# Tuning a nanobody against a DUF1036 protein

A phenylalanine sits in a surface loop of the DUF1036 domain-containing protein from Brevibacillus laterosporus, flanked by a small alanine and a glycine. That loop lay at the heart of the site addressed by a 119-residue nanobody.

The target: MSIVFGNNTSRTVFACFSLFDPNCNGWNKFGWWTFEPGRRRVIKEGDTRGLRFFFYAEDAFGNVWNGDLRTTVPQVSFYMCWQDGCPPPCREIGFRQVDTDNSPVFIFDIGSAH

The starting nanobody: QVQLVESGGGLVQAGGTLKLSCAASGSISSLDWMAWYRQAPGKQRELVASIMANGRTYYADSVKGRFTISKDNAENTLYLRMNSLKPEDTAVYYCKAKDYRGSSIDEYWGQGTQVTVSS

Computed backbone of the complex, before any changes:
Amino acid sequence: MSIVFGNNTSRTVFACFSLFDPNCNGWNKFGWWTFEPGRRRVIKEGDTRGLRFFFYAEDAFGNVWNGDLRTTVPQVSFYMCWQDGCPPPCREIGFRQVDTDNSPVFIFDIGSAH
Amino acid sequence: QVQLVESGGGLVQAGGTLKLSCAASGSISSLDWMAWYRQAPGKQRELVASIMANGRTYYADSVKGRFTISKDNAENTLYLRMNSLKPEDTAVYYCKAKDYRGSSIDEYWGQGTQVTVSS
Repeated sequence: MSIVFGNNTSRTVFACFSLFDPNCNGWNKFGWWTFEPGRRRVIKEGDTRGLRFFFYAEDAFGNVWNGDLRTTVPQVSFYMCWQDGCPPPCREIGFRQVDTDNSPVFIFDIGSAH
Repeated sequence: QVQLVESGGGLVQAGGTLKLSCAASGSISSLDWMAWYRQAPGKQRELVASIMANGRTYYADSVKGRFTISKDNAENTLYLRMNSLKPEDTAVYYCKAKDYRGSSIDEYWGQGTQVTVSS
């Protein structure tokens, strides 16, 4: 079972994610992943039934997919635990929560109903 | 609140160069996206170029290779260097900024600066 994030827009999208990570004894943050139009990428392998994840996404046209869970992230590509200090330059973003279902592969696309 | 003030417009001959500036002031530490738009008489305002917080850029096809957007974070100033100007570039140029920090997106516009390109 896996979580798949996809870009169903006609524009390149840049995204960050937060997942529960045993190596962090809590939640991680990672990004910036590039999603060309129509691109889908696996963001989590393993059993993801009844879990949740968070994402933030933006494009160069001023569109944003955000939420209310605020955190500070590096402006360059990164992987970190939630409580880690952010190496500058840093930026505040708002994560959006997504709850998974019982599907063997959970697919979440932006640019359609989302 | 953020205030945007454009400058650097003027009259220039075809083939010429101009550099537009947009000075941002107020609560500016979180401007996540900035852009230049233009509006020619009788036309709708169109996106010319944009820059994201991480420095990634977009250009409209009509200006690719001729215009360069950049931002000076220390000066809180957005730039548009316009090379090889053509009469069809004649327009009022507007600076726009967005702040993604809130649950609603805040948008800000400058007052515009006139660019006129003569034959």

All structures here were computed, and every effect on binding was judged from those models, not measured. Numbering runs sequentially along each chain, without an antibody scheme. Each variant added one mutation to the incumbent, the best nanobody so far, and was carried forward only if it did better.

## 1. Isoleucine 105 to phenylalanine

Phenylalanine at 105 rendered the nanobody a far weaker predicted binder. This CDR3 isoleucine had rested against the target's Val64. The variant gave no reliable complex, perhaps because the rigid ring needed too much room.

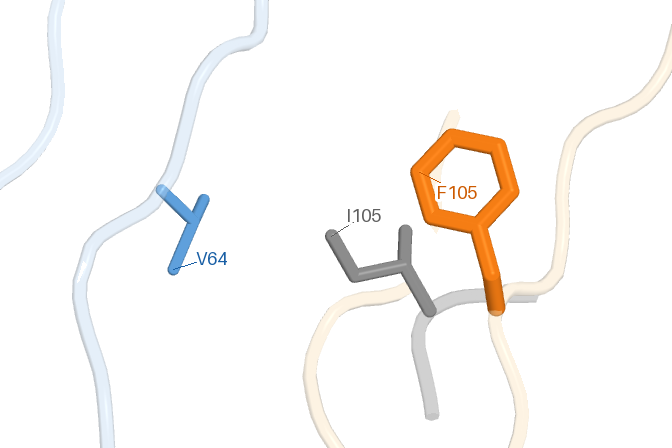
Isoleucine 105 to phenylalanine beside target Val64, with the old side chain gray, the new one orange and target residues blue. Throughout, dashed lines are the polar contacts of just the one model drawn; the description keeps to bonds found in a majority of the models.

## 2. Methionine 52 to histidine

The computed consequence of histidine at 52 was a large loss. In CDR2, methionine had lain across the target's Phe14, Glu58, Asp59 and Ala60. Histidine packed only against Glu58 and hydrogen-bonded to the Asp59 backbone, while the binder's Asp32 lost its salt bridge to target Arg91. New contacts elsewhere apparently could not make up for this.

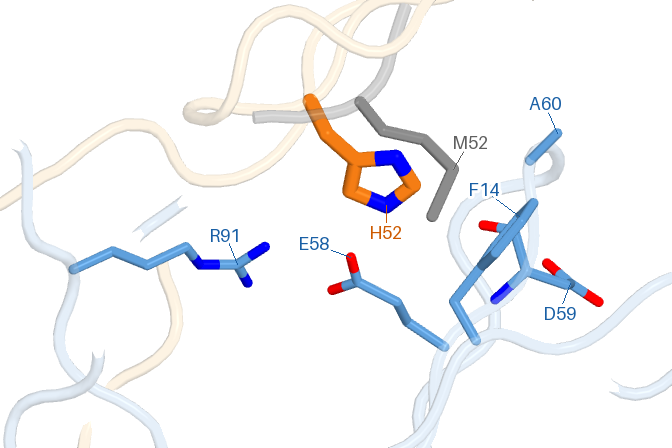
Methionine 52 to histidine among target Phe14, Glu58, Asp59 and Ala60.

## 3. Aspartate 32 to tyrosine

With tyrosine at 32, predicted binding deteriorated. The CDR1 ring met the target's Val64 and Arg91 and hydrogen-bonded to the Gly62 backbone, but gave up aspartate's salt bridge to Arg91. The binder's Tyr100 also left Gly62 and Val64 for other partners, suggesting the tyrosines competed for one spot.

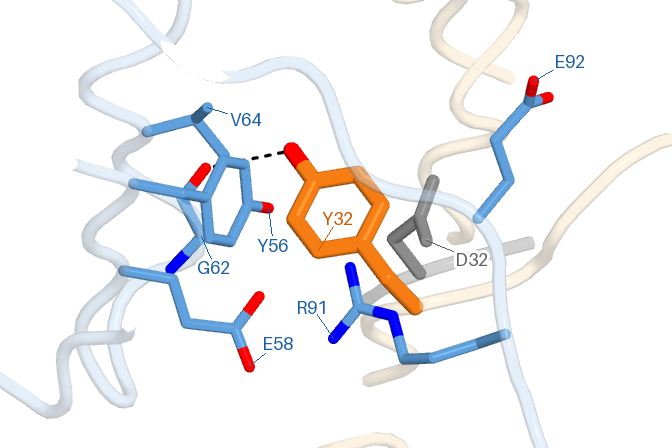
Aspartate 32 to tyrosine near target Gly62, Val64 and Arg91.

## 4. Methionine 52 to leucine

Leucine at 52 left the nanobody neither more nor less potent in the model. Similarly sized and hydrophobic, it covered the target's Phe14, Glu58, Asp59 and Ala60 as methionine had. The incumbent kept methionine.

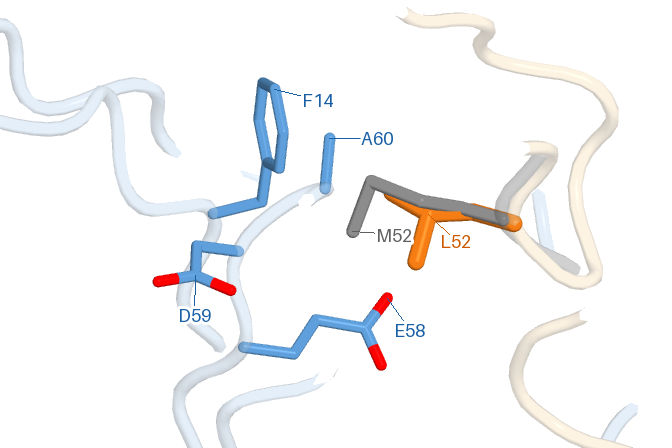
Methionine 52 to leucine against target Phe14, Glu58, Asp59 and Ala60.

## 5. Asparagine 54 to lysine

Lysine at 54 brought a predicted loss. Like asparagine, it only grazed the target's Gln75 from CDR2, but the nanobody shifted. The binder's Asp32 lost its salt bridge, and Met52 slipped off target Phe14 and Asp59. A new bridge from binder Arg56 to target Glu58 seemingly did not compensate.

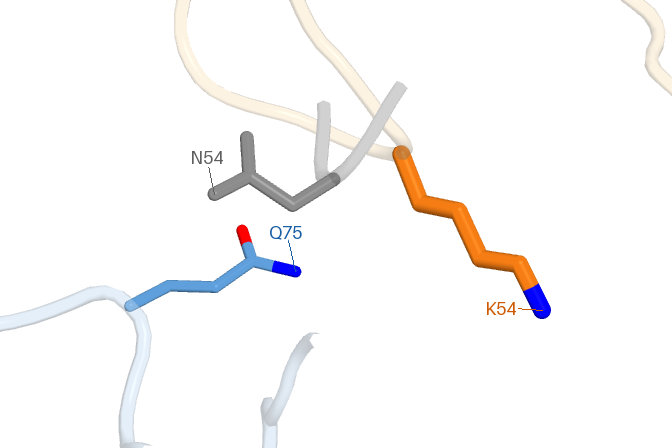
Asparagine 54 to lysine near target Gln75, with the old binder laid onto the new pose.

## 6. Arginine 56 to leucine

Modelled binding fell sharply with leucine at 56. This CDR2 arginine had leaned on the target's Phe14, and the variant found no convincing binding arrangement. Arginine's long chain and flat, charged tip can suit an aromatic ring in ways leucine may not reproduce.

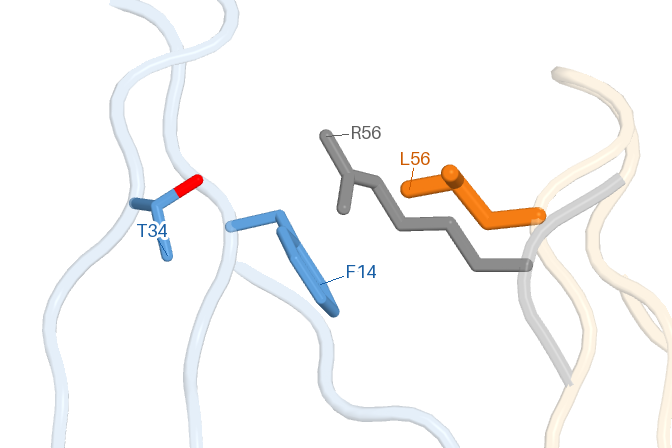
Arginine 56 to leucine near target Phe14 and Thr34.

## 7. Tyrosine 58 to aspartate

Aspartate at 58 made the nanobody much less potent in the prediction. The CDR2 tyrosine had packed against Phe61, the target's loop phenylalanine. No dependable complex emerged, plausibly because a short, charged side chain made a poor partner for that ring.

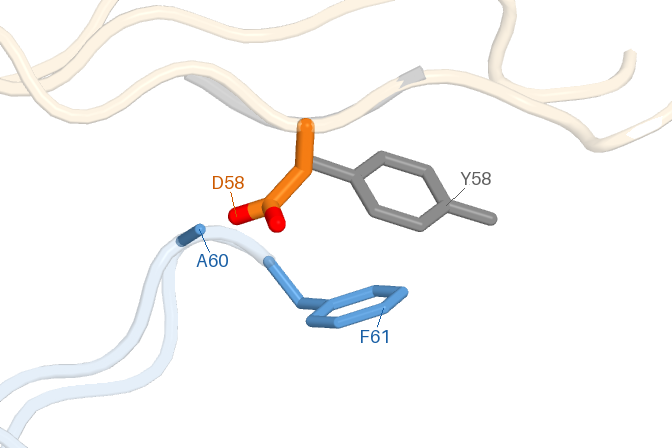
Tyrosine 58 to aspartate by target Ala60 and Phe61, with the variant laid onto the earlier design's pose.

## 8. Serine 103 to phenylalanine

For phenylalanine at 103, the computed result was a loss. Serine had just brushed the target's Asp68 from CDR3, whereas the ring pressed against it. Covering a carboxylate with a nonpolar group probably cost more than the packing earned.

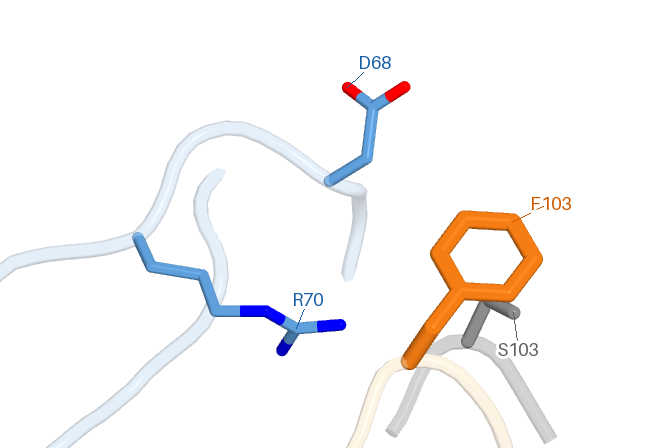
Serine 103 to phenylalanine near target Asp68 and Arg70.

## 9. Isoleucine 105 to valine

Predicted binding improved with valine at 105, and this variant became the incumbent. Valine only skimmed the target's Val64, so extra contact did not explain the gain. Together with the phenylalanine result, it suggested that space here was tight.

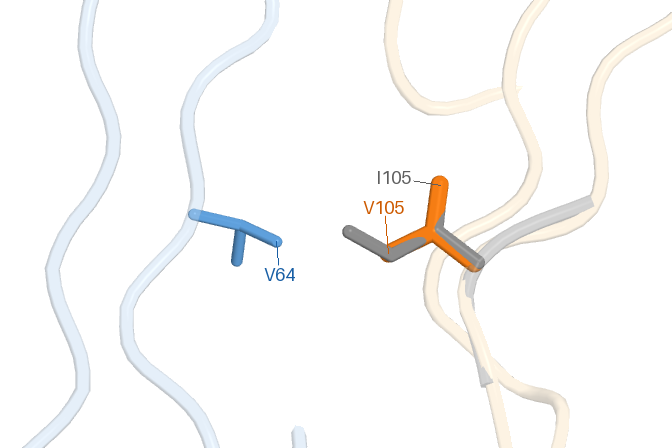
Isoleucine 105 to valine beside target Val64.

## 10. Tyrosine 58 to asparagine

Asparagine at 58 rendered the nanobody a weaker predicted binder. It still reached the target's Phe61, but a small amide presumably offered less than tyrosine's broad aromatic face.

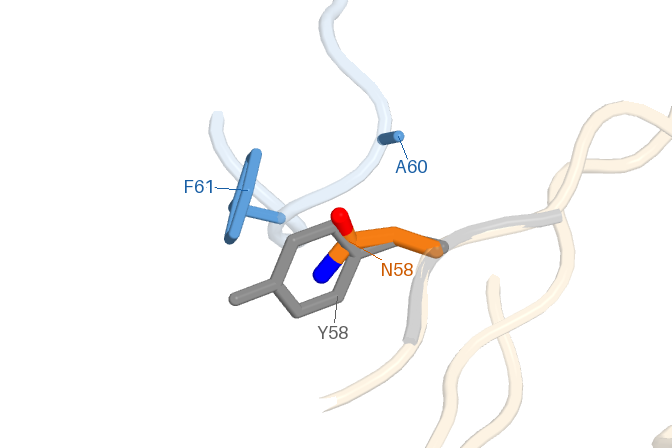
Tyrosine 58 to asparagine by target Ala60 and Phe61.

## 11. Glycine 102 to aspartate

Aspartate at 102 made no real difference to the modelled binding. Glycine had sat at the fringe of the target's Arg70, and aspartate only lightly met Arg70 and Asn66, forming no salt bridge. Glycine stayed in CDR3.

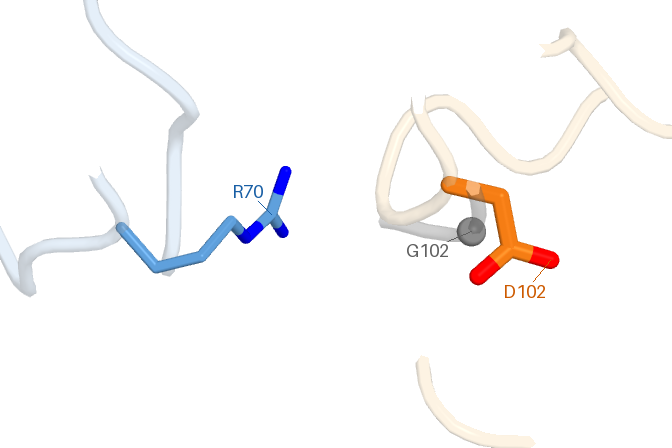
Glycine 102 to aspartate near target Arg70.

## 12. Asparagine 54 to phenylalanine

With phenylalanine at 54, computed binding improved, and the mutation joined Val105 in the incumbent. Where asparagine had hardly reached the target's Gln75, the ring nestled among Trp32, Pro74, Gln75, Cys90 and Arg91, and its backbone hydrogen-bonded to Gln75. It appeared to fill a partly hydrophobic hollow that lysine had left unused.

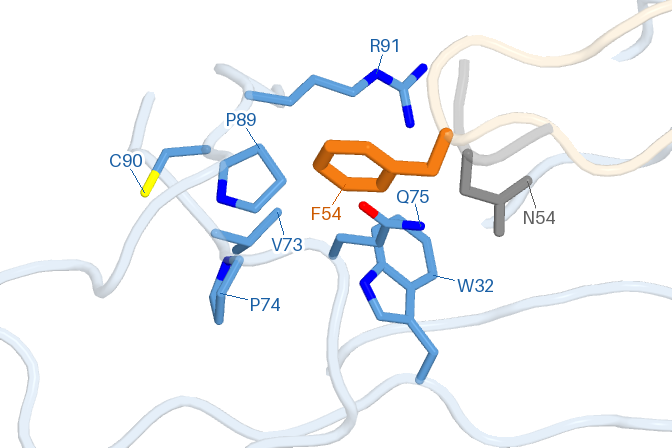
Asparagine 54 to phenylalanine among target Trp32, Pro74, Gln75, Cys90 and Arg91.

## 13. Methionine 52 to isoleucine

Isoleucine at 52 left the nanobody far less potent in the prediction, with no trustworthy complex. Branching next to the backbone may have stopped it following methionine's path across the target's Phe14 and Glu58 through Ala60.

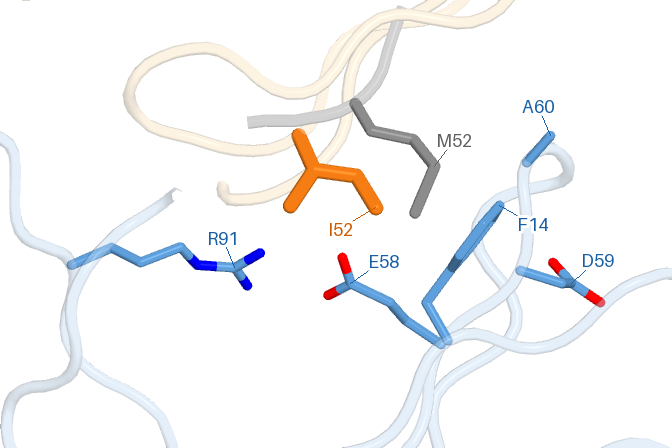
Methionine 52 to isoleucine among target Phe14, Glu58, Asp59 and Ala60.

## 14. Tyrosine 58 to lysine

The predicted consequence of lysine at 58 was a large loss. Tyrosine's contact with the target's Phe61 gave way to an uncertain pose. Both charges had now fared badly here, and a neutral amide less so, pointing to a preference for an uncharged ring.

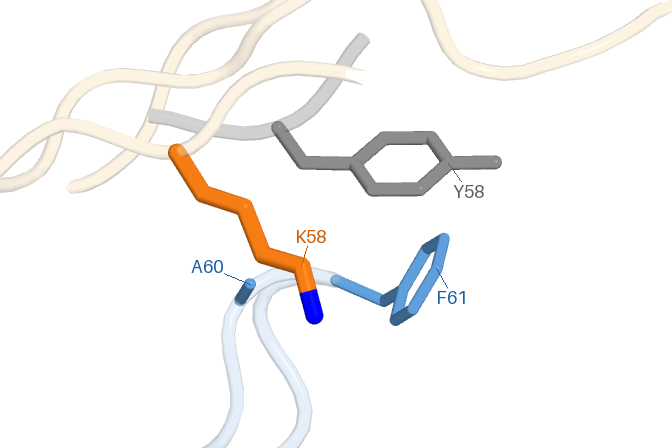
Tyrosine 58 to lysine by target Ala60 and Phe61.

## 15. Tryptophan 33 to tyrosine

Computed binding deteriorated steeply with tyrosine at 33. From CDR1, tryptophan had spanned the target's Ala60, Phe61 and Gly62 and hydrogen-bonded to the Ala60 backbone. The variant had no credible pose, suggesting that the indole's breadth and donor geometry mattered beyond being aromatic.

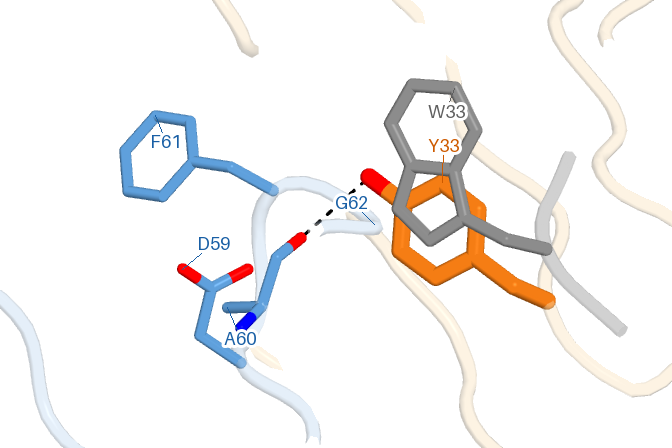
Tryptophan 33 to tyrosine against target Ala60, Phe61 and Gly62.

## 16. Methionine 52 to leucine

Leucine at 52, now alongside Phe54 and Val105, made the nanobody a much weaker predicted binder. Of methionine's partners it kept only the target's Glu58, and binder Tyr100 lost its hydrogen bond to the Gly62 backbone. The same mutation had been neutral in variant 4. Perhaps nearby Phe54 left less freedom to adjust, though no variant separated its influence from Val105's.

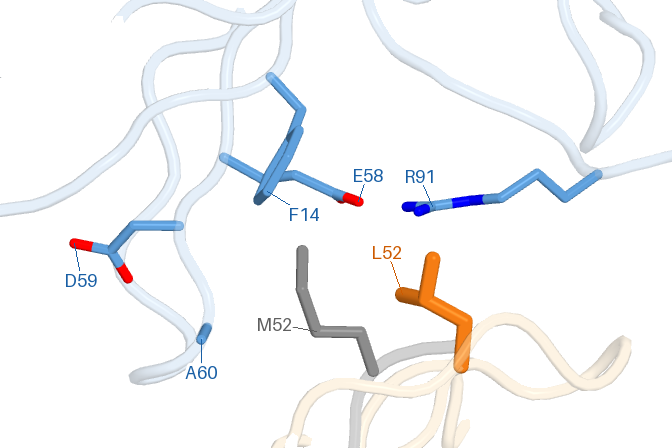
Methionine 52 to leucine near target Phe14, Glu58, Asp59, Ala60 and Arg91.

## 17. Arginine 56 to serine

Serine at 56 carried a large computed loss. It scarcely reached the target's Phe14, where arginine had packed. As with leucine, a shorter, uncharged side chain seemed inadequate, although length and charge could not be told apart.

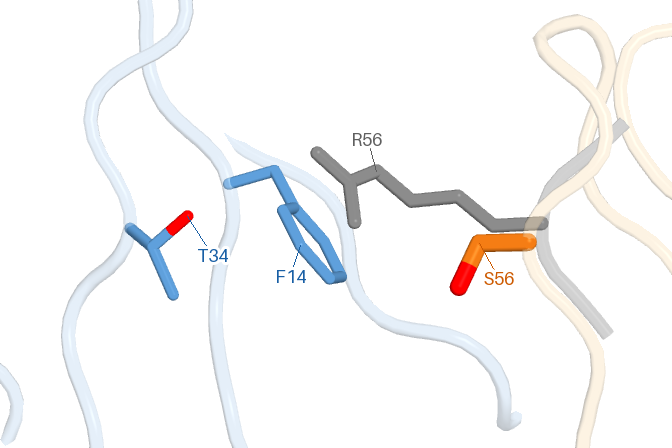
Arginine 56 to serine near target Phe14 and Thr34.

## 18. Lysine 98 to arginine

Predicted binding dropped heavily with arginine at 98. This CDR3 lysine had touched the target's Gly62 and hydrogen-bonded to its backbone. Arginine kept those contacts, reached Asn63 and Val64, and formed a salt bridge with Glu58, but approached the positively charged Arg91.

The binder's Asp32 also ended up near target Glu58, another like-charge pairing, while Tyr100 lost Gly62 and Val64. Repulsion and displacement likely outweighed the additions.

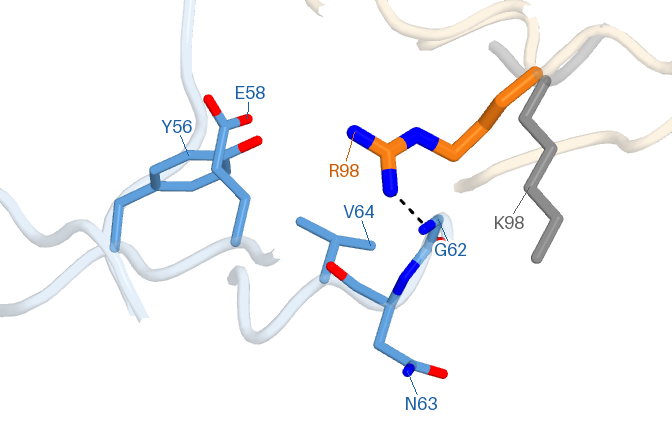
Lysine 98 to arginine near target Glu58, Gly62, Asn63 and Val64.

## 19. Aspartate 99 to arginine

Arginine at 99 rendered the nanobody more potent in the prediction and was kept. Neither residue made lasting contact with the target. However, the binder's Ser103 gained a backbone-to-backbone hydrogen bond with target Gly67, the Ser104 backbone bonded to Asn66, and Asp32 packed against Arg91. The effect was probably indirect, through the shape of CDR3.

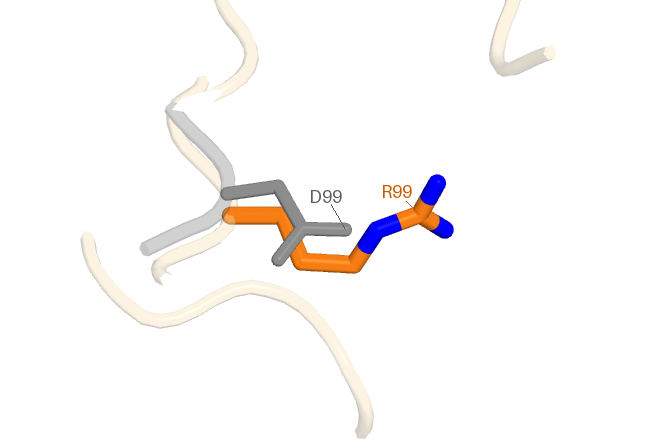
Aspartate 99 to arginine, with no target residue close enough to draw.

## What the target wanted

The best design combined isoleucine 105 to valine, asparagine 54 to phenylalanine and aspartate 99 to arginine. Its modelled interface was confident, and its predicted binding was far better than the starting nanobody's.

The final sequence: QVQLVESGGGLVQAGGTLKLSCAASGSISSLDWMAWYRQAPGKQRELVASIMAFGRTYYADSVKGRFTISKDNAENTLYLRMNSLKPEDTAVYYCKAKRYRGSSVDEYWGQGTQVTVSS

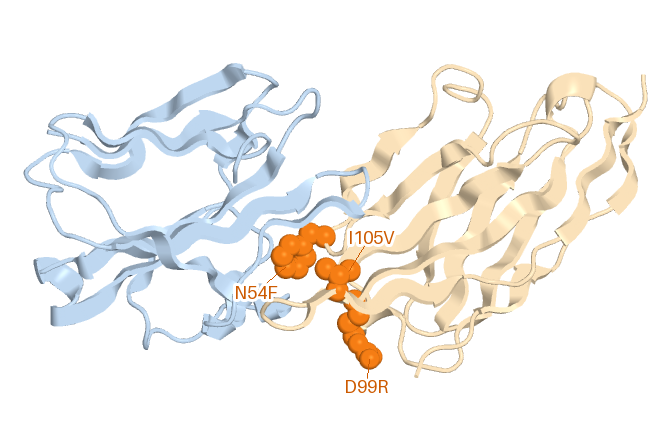
The final complex, with the target pale blue, the binder pale orange and the side chains that differ from the start as orange spheres.

The predictions favored an aromatic core around the target's Ala60–Gly62 loop, supplied by the binder's Trp33 and Tyr58, with support from the untested Leu47, Ser50 and Tyr100. They preferred flexible Met52 and long Arg56 against target Phe14, and a phenylalanine at 54 in the hollow by target Trp32 and Pro74.

Among charged binder residues, the models favored Asp32 opposite target Arg91, lysine at 98 for the Gly62 backbone, and arginine at 99, away from the interface. Along the target's Val64–Asp68 stretch, they preferred modest side chains, such as Ser103 and Val105, and backbone hydrogen bonds.

They argued against large rings at binder positions 32, 103 and 105, charge at 58, lysine at 54 and shorter residues at 56. Even conservative swaps at 33, 52 and 98 could be costly, and a mutation tolerated in one design was not necessarily safe in the next.